Interviewer: An isoleucine on a strand, flanked by polar and charged residues, marks this site on the small subunit of a Paenibacillaceae nitrite reductase (NAD(P)H).

The target is: MNVTQTEVYVGQVQDFLMQIGRVVVVGDTELAIFRTSDDTLYAVENSSPHPKGGPLAEGIVSGYYLYDPLHDWKIDLRSGEVQAPDRGTAVTYPVIVEGDRVKVCLRHQAIPVELK

The starting 65-residue minibinder is: SLERNKELYKARGEKYQAKLKDMVEKSGSPEELEKDPKFQKYEHLRAFAEDIYMFLKQYLAAKAQ

Co-folded model of the target and the binder:
Amino acid sequence: MNVTQTEVYVGQVQDFLMQIGRVVVVGDTELAIFRTSDDTLYAVENSSPHPKGGPLAEGIVSGYYLYDPLHDWKIDLRSGEVQAPDRGTAVTYPVIVEGDRVKVCLRHQAIPVELK
Amino acid sequence: SLERNKELYKARGEKYQAKLKDMVEKSGSPEELEKDPKFQKYEHLRAFAEDIYMFLKQYLAAKAQ
């Protein structure tokens, strides 16, 4: 397998207010993490799939949908898919909750150290 | 911060209210406007932004005692 997933601790469940996006930076990845009203946590890259880009963390969450704060695109948090009539895909990351601990699975390709 | 987020949701609610006001002013039929999916979307977003703002306002006030 050429890809590894790394579970990264990002906080406790109570650190995430319902329906309020929170920015968490892990290495080179800036995440927007949302807690929906059904107490599910979702993580996306804090970068809109809209051609003009922009952050997602300040978006409005309703159900499992996120509305892009700058462009008002409706994004399904479960898949990252932008809903019709718009098109696009936000980058999503799996979230693991173990008790009160929240972890995000980042996709890191196993990078061989260059041997000299 | 939550304080900055509160102000951002307030401003966003005002943005959506302005969009709605403009749509009302340009509409010849209030009944047809209420059925317009774009109008419904902005009304939903305005209401939700207001709800989030009011929640954060109360939450931050309680934390400050």

How do they meet?

Designer: Binder helices 1 and 3 cover that isoleucine, the target's I60. All structures and binding outcomes here are computed predictions, not measurements. Each design modifies the template, our best so far.

Interviewer: What affinity change is expected from F48E?

Designer: An increase, so it becomes the template. In helix 3, phenylalanine touches target I60 and S62; glutamate keeps only I60, which binder I52 now also meets. A less bulky side chain may fit better here.

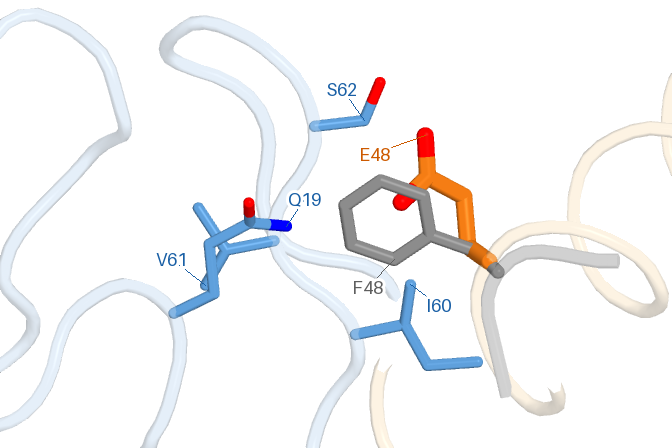
F48E near target I60 and S62, with the old side chain gray, the new orange and the target blue. Only one of the repeated predictions is pictured each time, with dashes for its possible hydrogen bonds; the text counts only contacts that most of the models share.

Interviewer: True or false: L8R, R12L and D51N together would outperform the template.

Designer: True in the prediction, and all three carry forward. In helix 1, R8 forms a salt bridge with target E58, which leucine only grazed. L12 gives up a hydrogen bond to E58's backbone but still covers the target's nonpolar I60 and P69. Position 51 makes no lasting contact. Credit can't be divided.

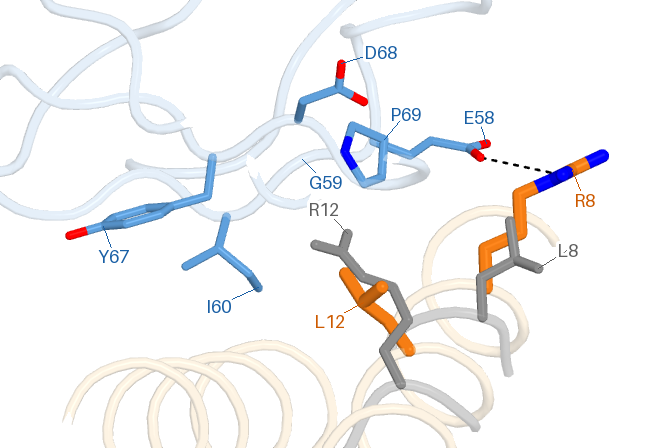
R12L and L8R near target E58, I60 and P69.

Interviewer: Does Y42N strengthen the hold?

Designer: No, predicted binding is far weaker. The helix 3 tyrosine rests against target D72, and with asparagine no reliable pose emerges. The ring may support the interface or the binder's fold.

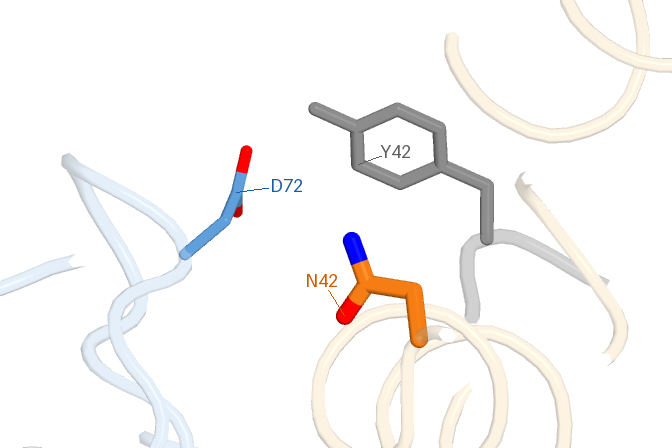
Y42N overlaid on the earlier pose, near target D72.

Interviewer: What change is expected from E48L?

Designer: None to speak of, so E48 stays. Both side chains touch target I60, though a few contacts elsewhere lapse. The charge therefore seems dispensable in this template.

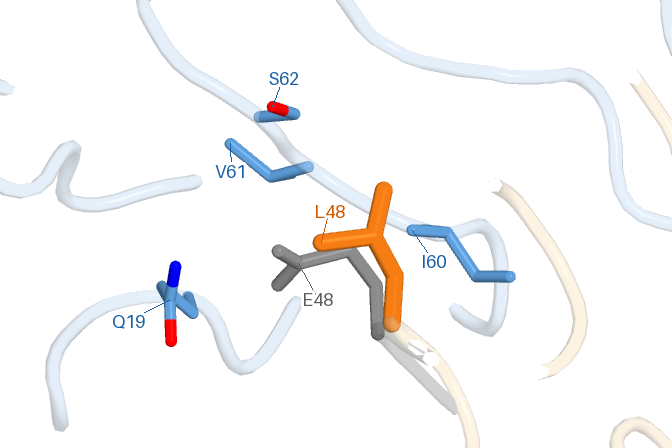
E48L near target I60 and S62.

Interviewer: True or false: F55Y would beat the template.

Designer: False, they are predicted to tie, and F55 stays. Either ring on helix 3 just brushes target L17, so the hydroxyl apparently adds little.

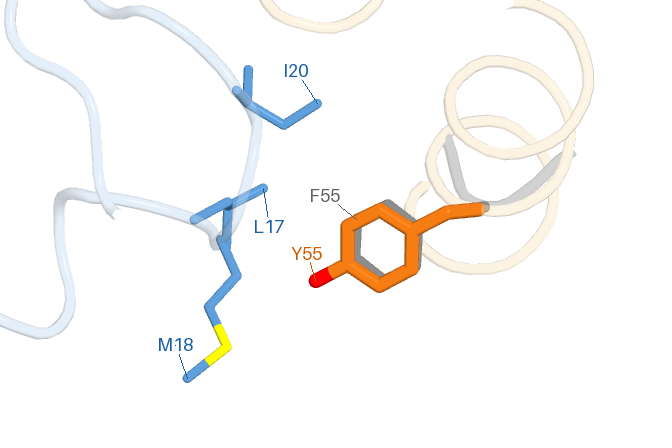
F55Y near target L17, M18 and I20.

Interviewer: Do R8A and K41P tighten binding?

Designer: No, modelled binding weakens. Alanine still touches target E58 but loses the salt bridge. In helix 3, K41 lies against target Y67 and D72 and hydrogen-bonds to D72's backbone; proline does neither and may disturb the helix. Either substitution could be responsible.

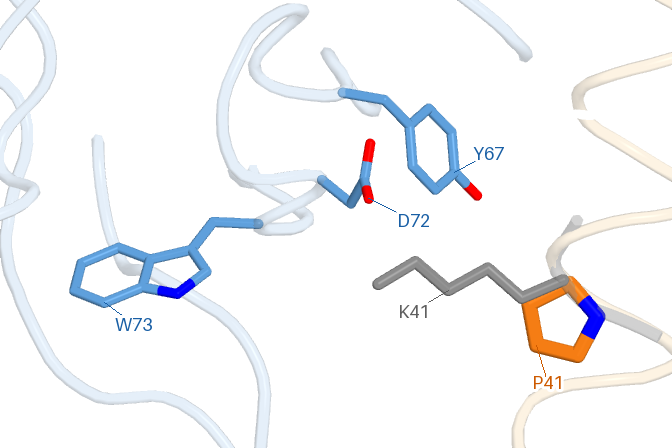
K41P near target Y67 and D72.

Interviewer: What is expected from R8K, Y16R and I52R?

Designer: A large decrease in affinity, with no dependable pose. In the template, R8 pairs with target E58, Y16 on helix 1 hydrogen-bonds to target D72, and I52 skims target Q19, I20 and I60. Arginine may be unwelcome beside those isoleucines, but no single cause is isolated.

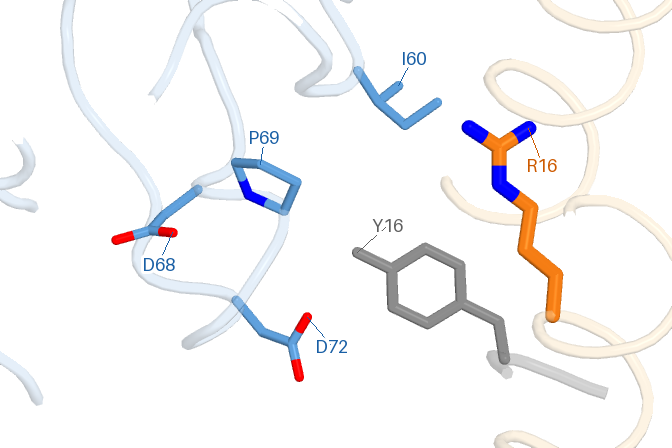
Y16R overlaid on the earlier pose, near target P69 and D72.

Interviewer: True or false: Y9N would improve on the template.

Designer: False, it is predicted to underperform. This helix 1 tyrosine lies against target E58 and I60 and hydrogen-bonds to the backbone of G59. Asparagine loses that bond and scarcely reaches either side chain, probably because it is too short.

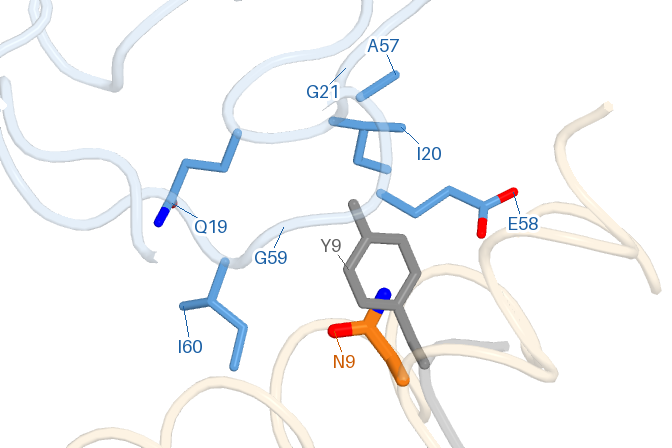
Y9N near target E58, G59 and I60.

Interviewer: Do R8I and A49M strengthen the hold?

Designer: No, computed binding falls sharply. Isoleucine touches target E58 without a salt bridge. M49 in helix 3 presses on target I60, which alanine only grazed, while binder Y9 and L12 lose I60 and Y9 loses its backbone bond. Methionine may crowd them out, though the lost charge could also matter.

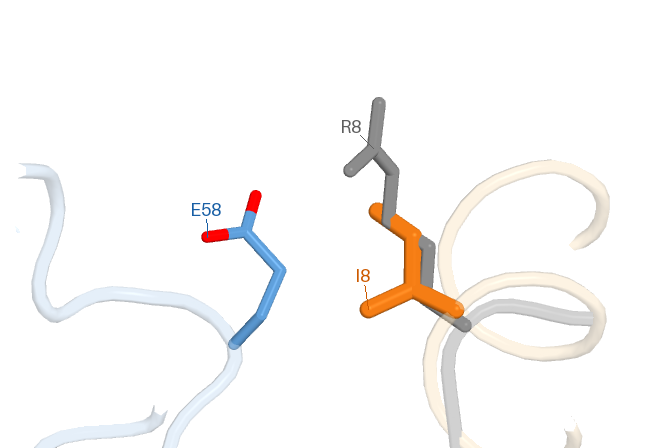
R8I near target E58.

Interviewer: What should N5D, K15I and Y59F do to affinity?

Designer: A decrease is predicted. K15 on helix 1 hydrogen-bonds to the backbone of target P69 and forms a salt bridge with D72; isoleucine can do neither. Position 5 remains marginal, and F59 keeps tyrosine's contact with target L17. That makes K15I the likeliest cause, though unproven.

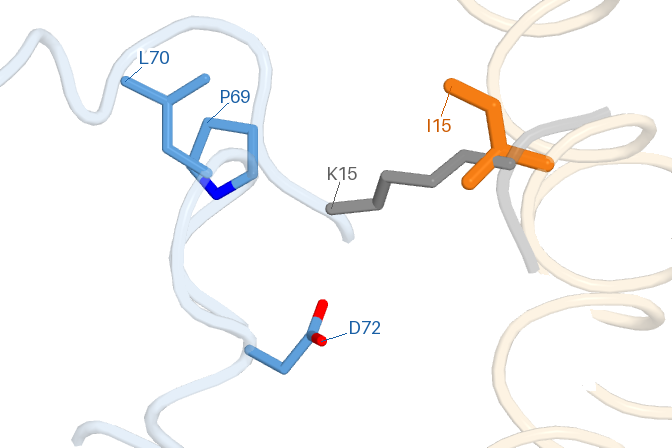
K15I near target P69 and D72.

Interviewer: True or false: K41R with E48R would outperform the template.

Designer: False, the model puts it behind. R41 keeps target Y67 and the bond to D72's backbone but no longer packs against D72. R48 still touches target I60 and adds hydrogen bonds to Q19 and the backbone of V61. These contacts don't readily explain the decline.

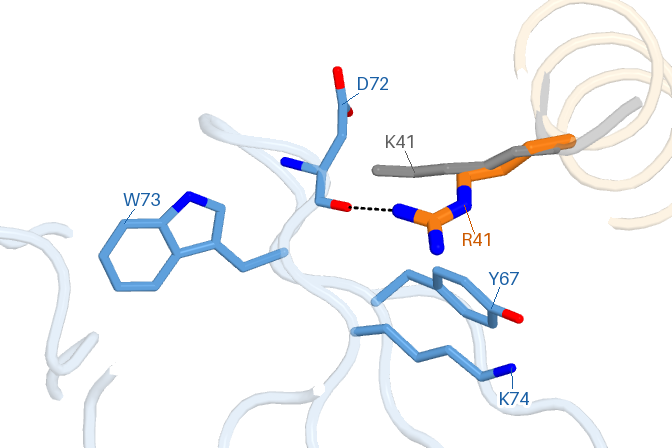
K41R near target Y67, D72 and K74.

Interviewer: Do Y9F and L45Y strengthen binding?

Designer: No, it is predicted to be much weaker, with no trustworthy pose. Phenylalanine lacks the hydroxyl for bonding to target G59's backbone. Tyrosine puts a ring where L45, in helix 3, nestles against target I60 and Y67. Either could hurt.

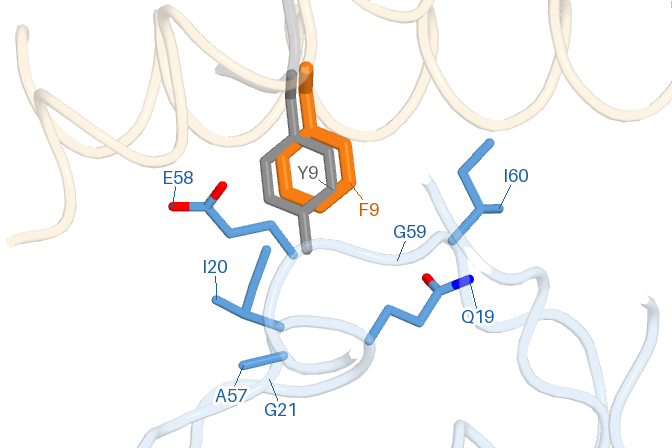
Y9F overlaid on the earlier pose, near target E58, G59 and I60.

Interviewer: What change is expected from L45W alone?

Designer: A large decrease, again without a credible pose. The space leucine fills beside target I60 and Y67 seems too tight for a bulky ring, which could also apply to tyrosine.

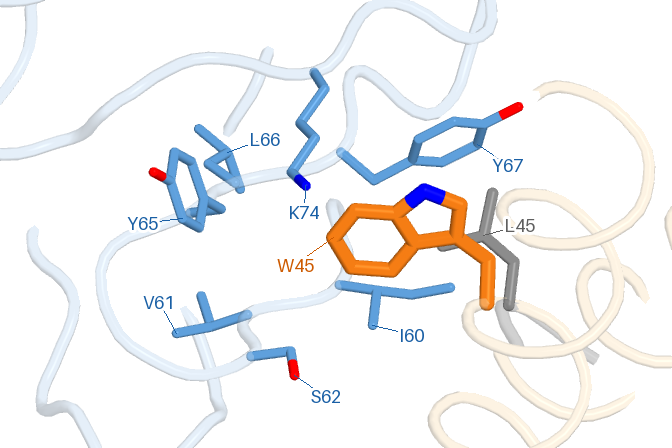
L45W overlaid on the earlier pose, near target I60 and Y67.

Interviewer: True or false: H44A with A62E would beat the template.

Designer: False, predicted binding is far worse. Alanine removes H44's hydrogen bond from helix 3 to target S62, and binder Y9, Y16 and K41 lose contacts too. Binder position 62 has no lasting target contact either way, so suspicion falls on H44A.

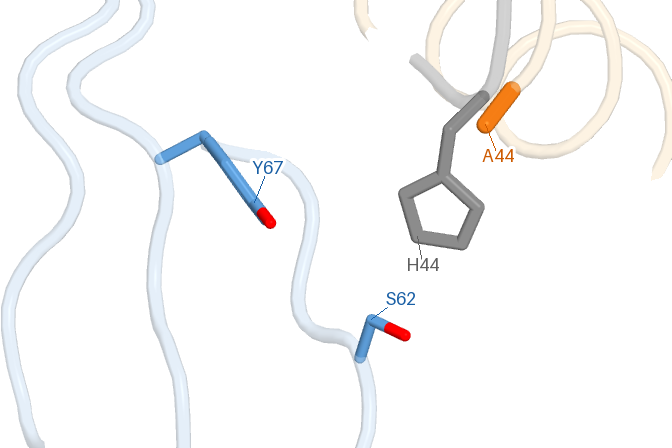
H44A near target S62 and Y67.

Interviewer: Do H44E and L45M strengthen the hold?

Designer: Yes, greatly in the prediction, and this becomes the template. E44 keeps the hydrogen bond to target S62, bonds to and packs against Y67, and forms a salt bridge with K74. Flexible M45 retains target I60 and Y67. Binder Y16 gains target P69 and E48 bonds to S62, although K15 loses its salt bridge. Glutamate's network looks important, but methionine may contribute.

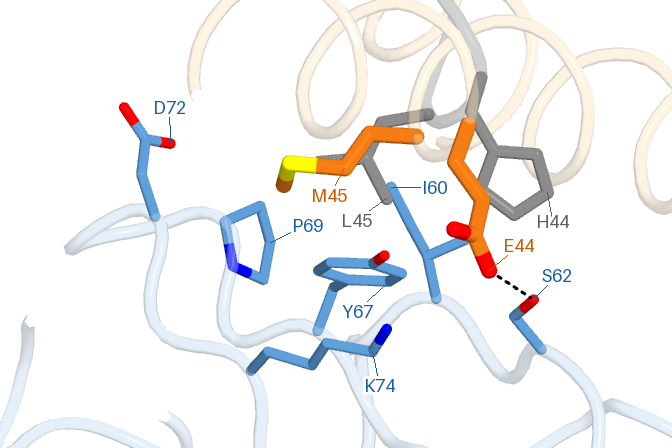
L45M and H44E near target I60, S62, Y67 and K74.

Interviewer: What is expected from E44T with M45L?

Designer: A large drop in affinity, so the template stands. Threonine, short and uncharged, loses target S62, Y67 and K74, while leucine still touches I60 and Y67. That points toward position 44 without isolating it.

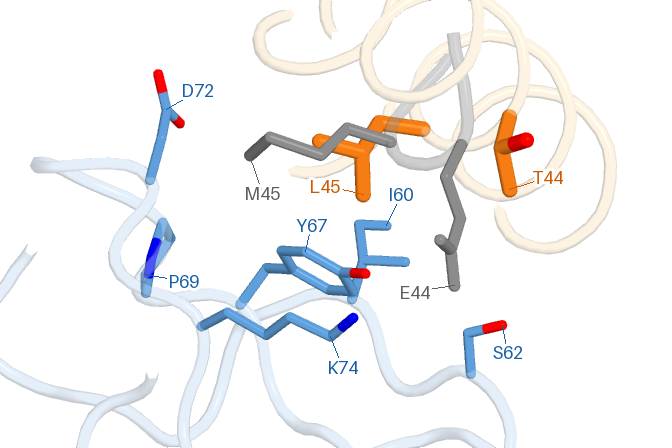
M45L and E44T near target I60, S62, Y67 and K74.

Interviewer: Which design is best overall?

Designer: The one carrying L8R, R12L, H44E, L45M, F48E and D51N. It has a confidently modelled interface and is predicted to bind far better than the start.

Its sequence is: SLERNKERYKALGEKYQAKLKDMVEKSGSPEELEKDPKFQKYEEMRAEAENIYMFLKQYLAAKAQ

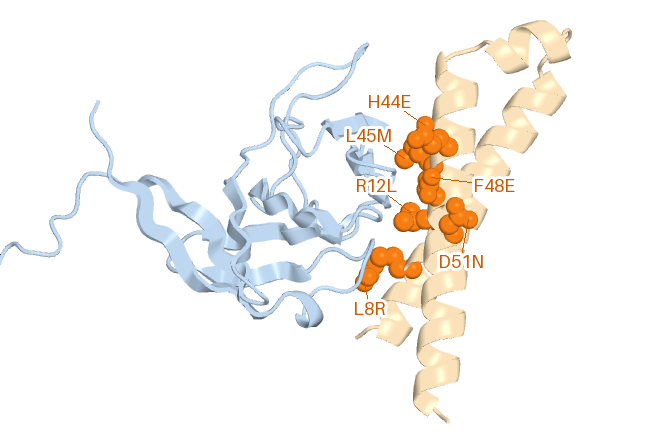
The final complex, with the target pale blue, the binder pale orange and substituted side chains as orange spheres.

Interviewer: What does this target want from a binder?

Designer: The predictions favor nonpolar cover over target I60, from leucine at binder position 12 and methionine or leucine at 45. Around it they favor matched polar partners: binder R8 for target E58, Y9 for G59's backbone, and E44 for S62, Y67 and K74. Binder K15, Y16, K41 and Y42 line the target's P69 and D72 loop region. Position 48 takes glutamate or leucine, and 55 phenylalanine or tyrosine.

They disfavor bulky rings at 45 and shortening either Y9 or Y42. Less certainly, since the substitutions came in groups, they argue against short side chains at 44, added bulk at 49, and losing the positive charges at 8, 15 or 41.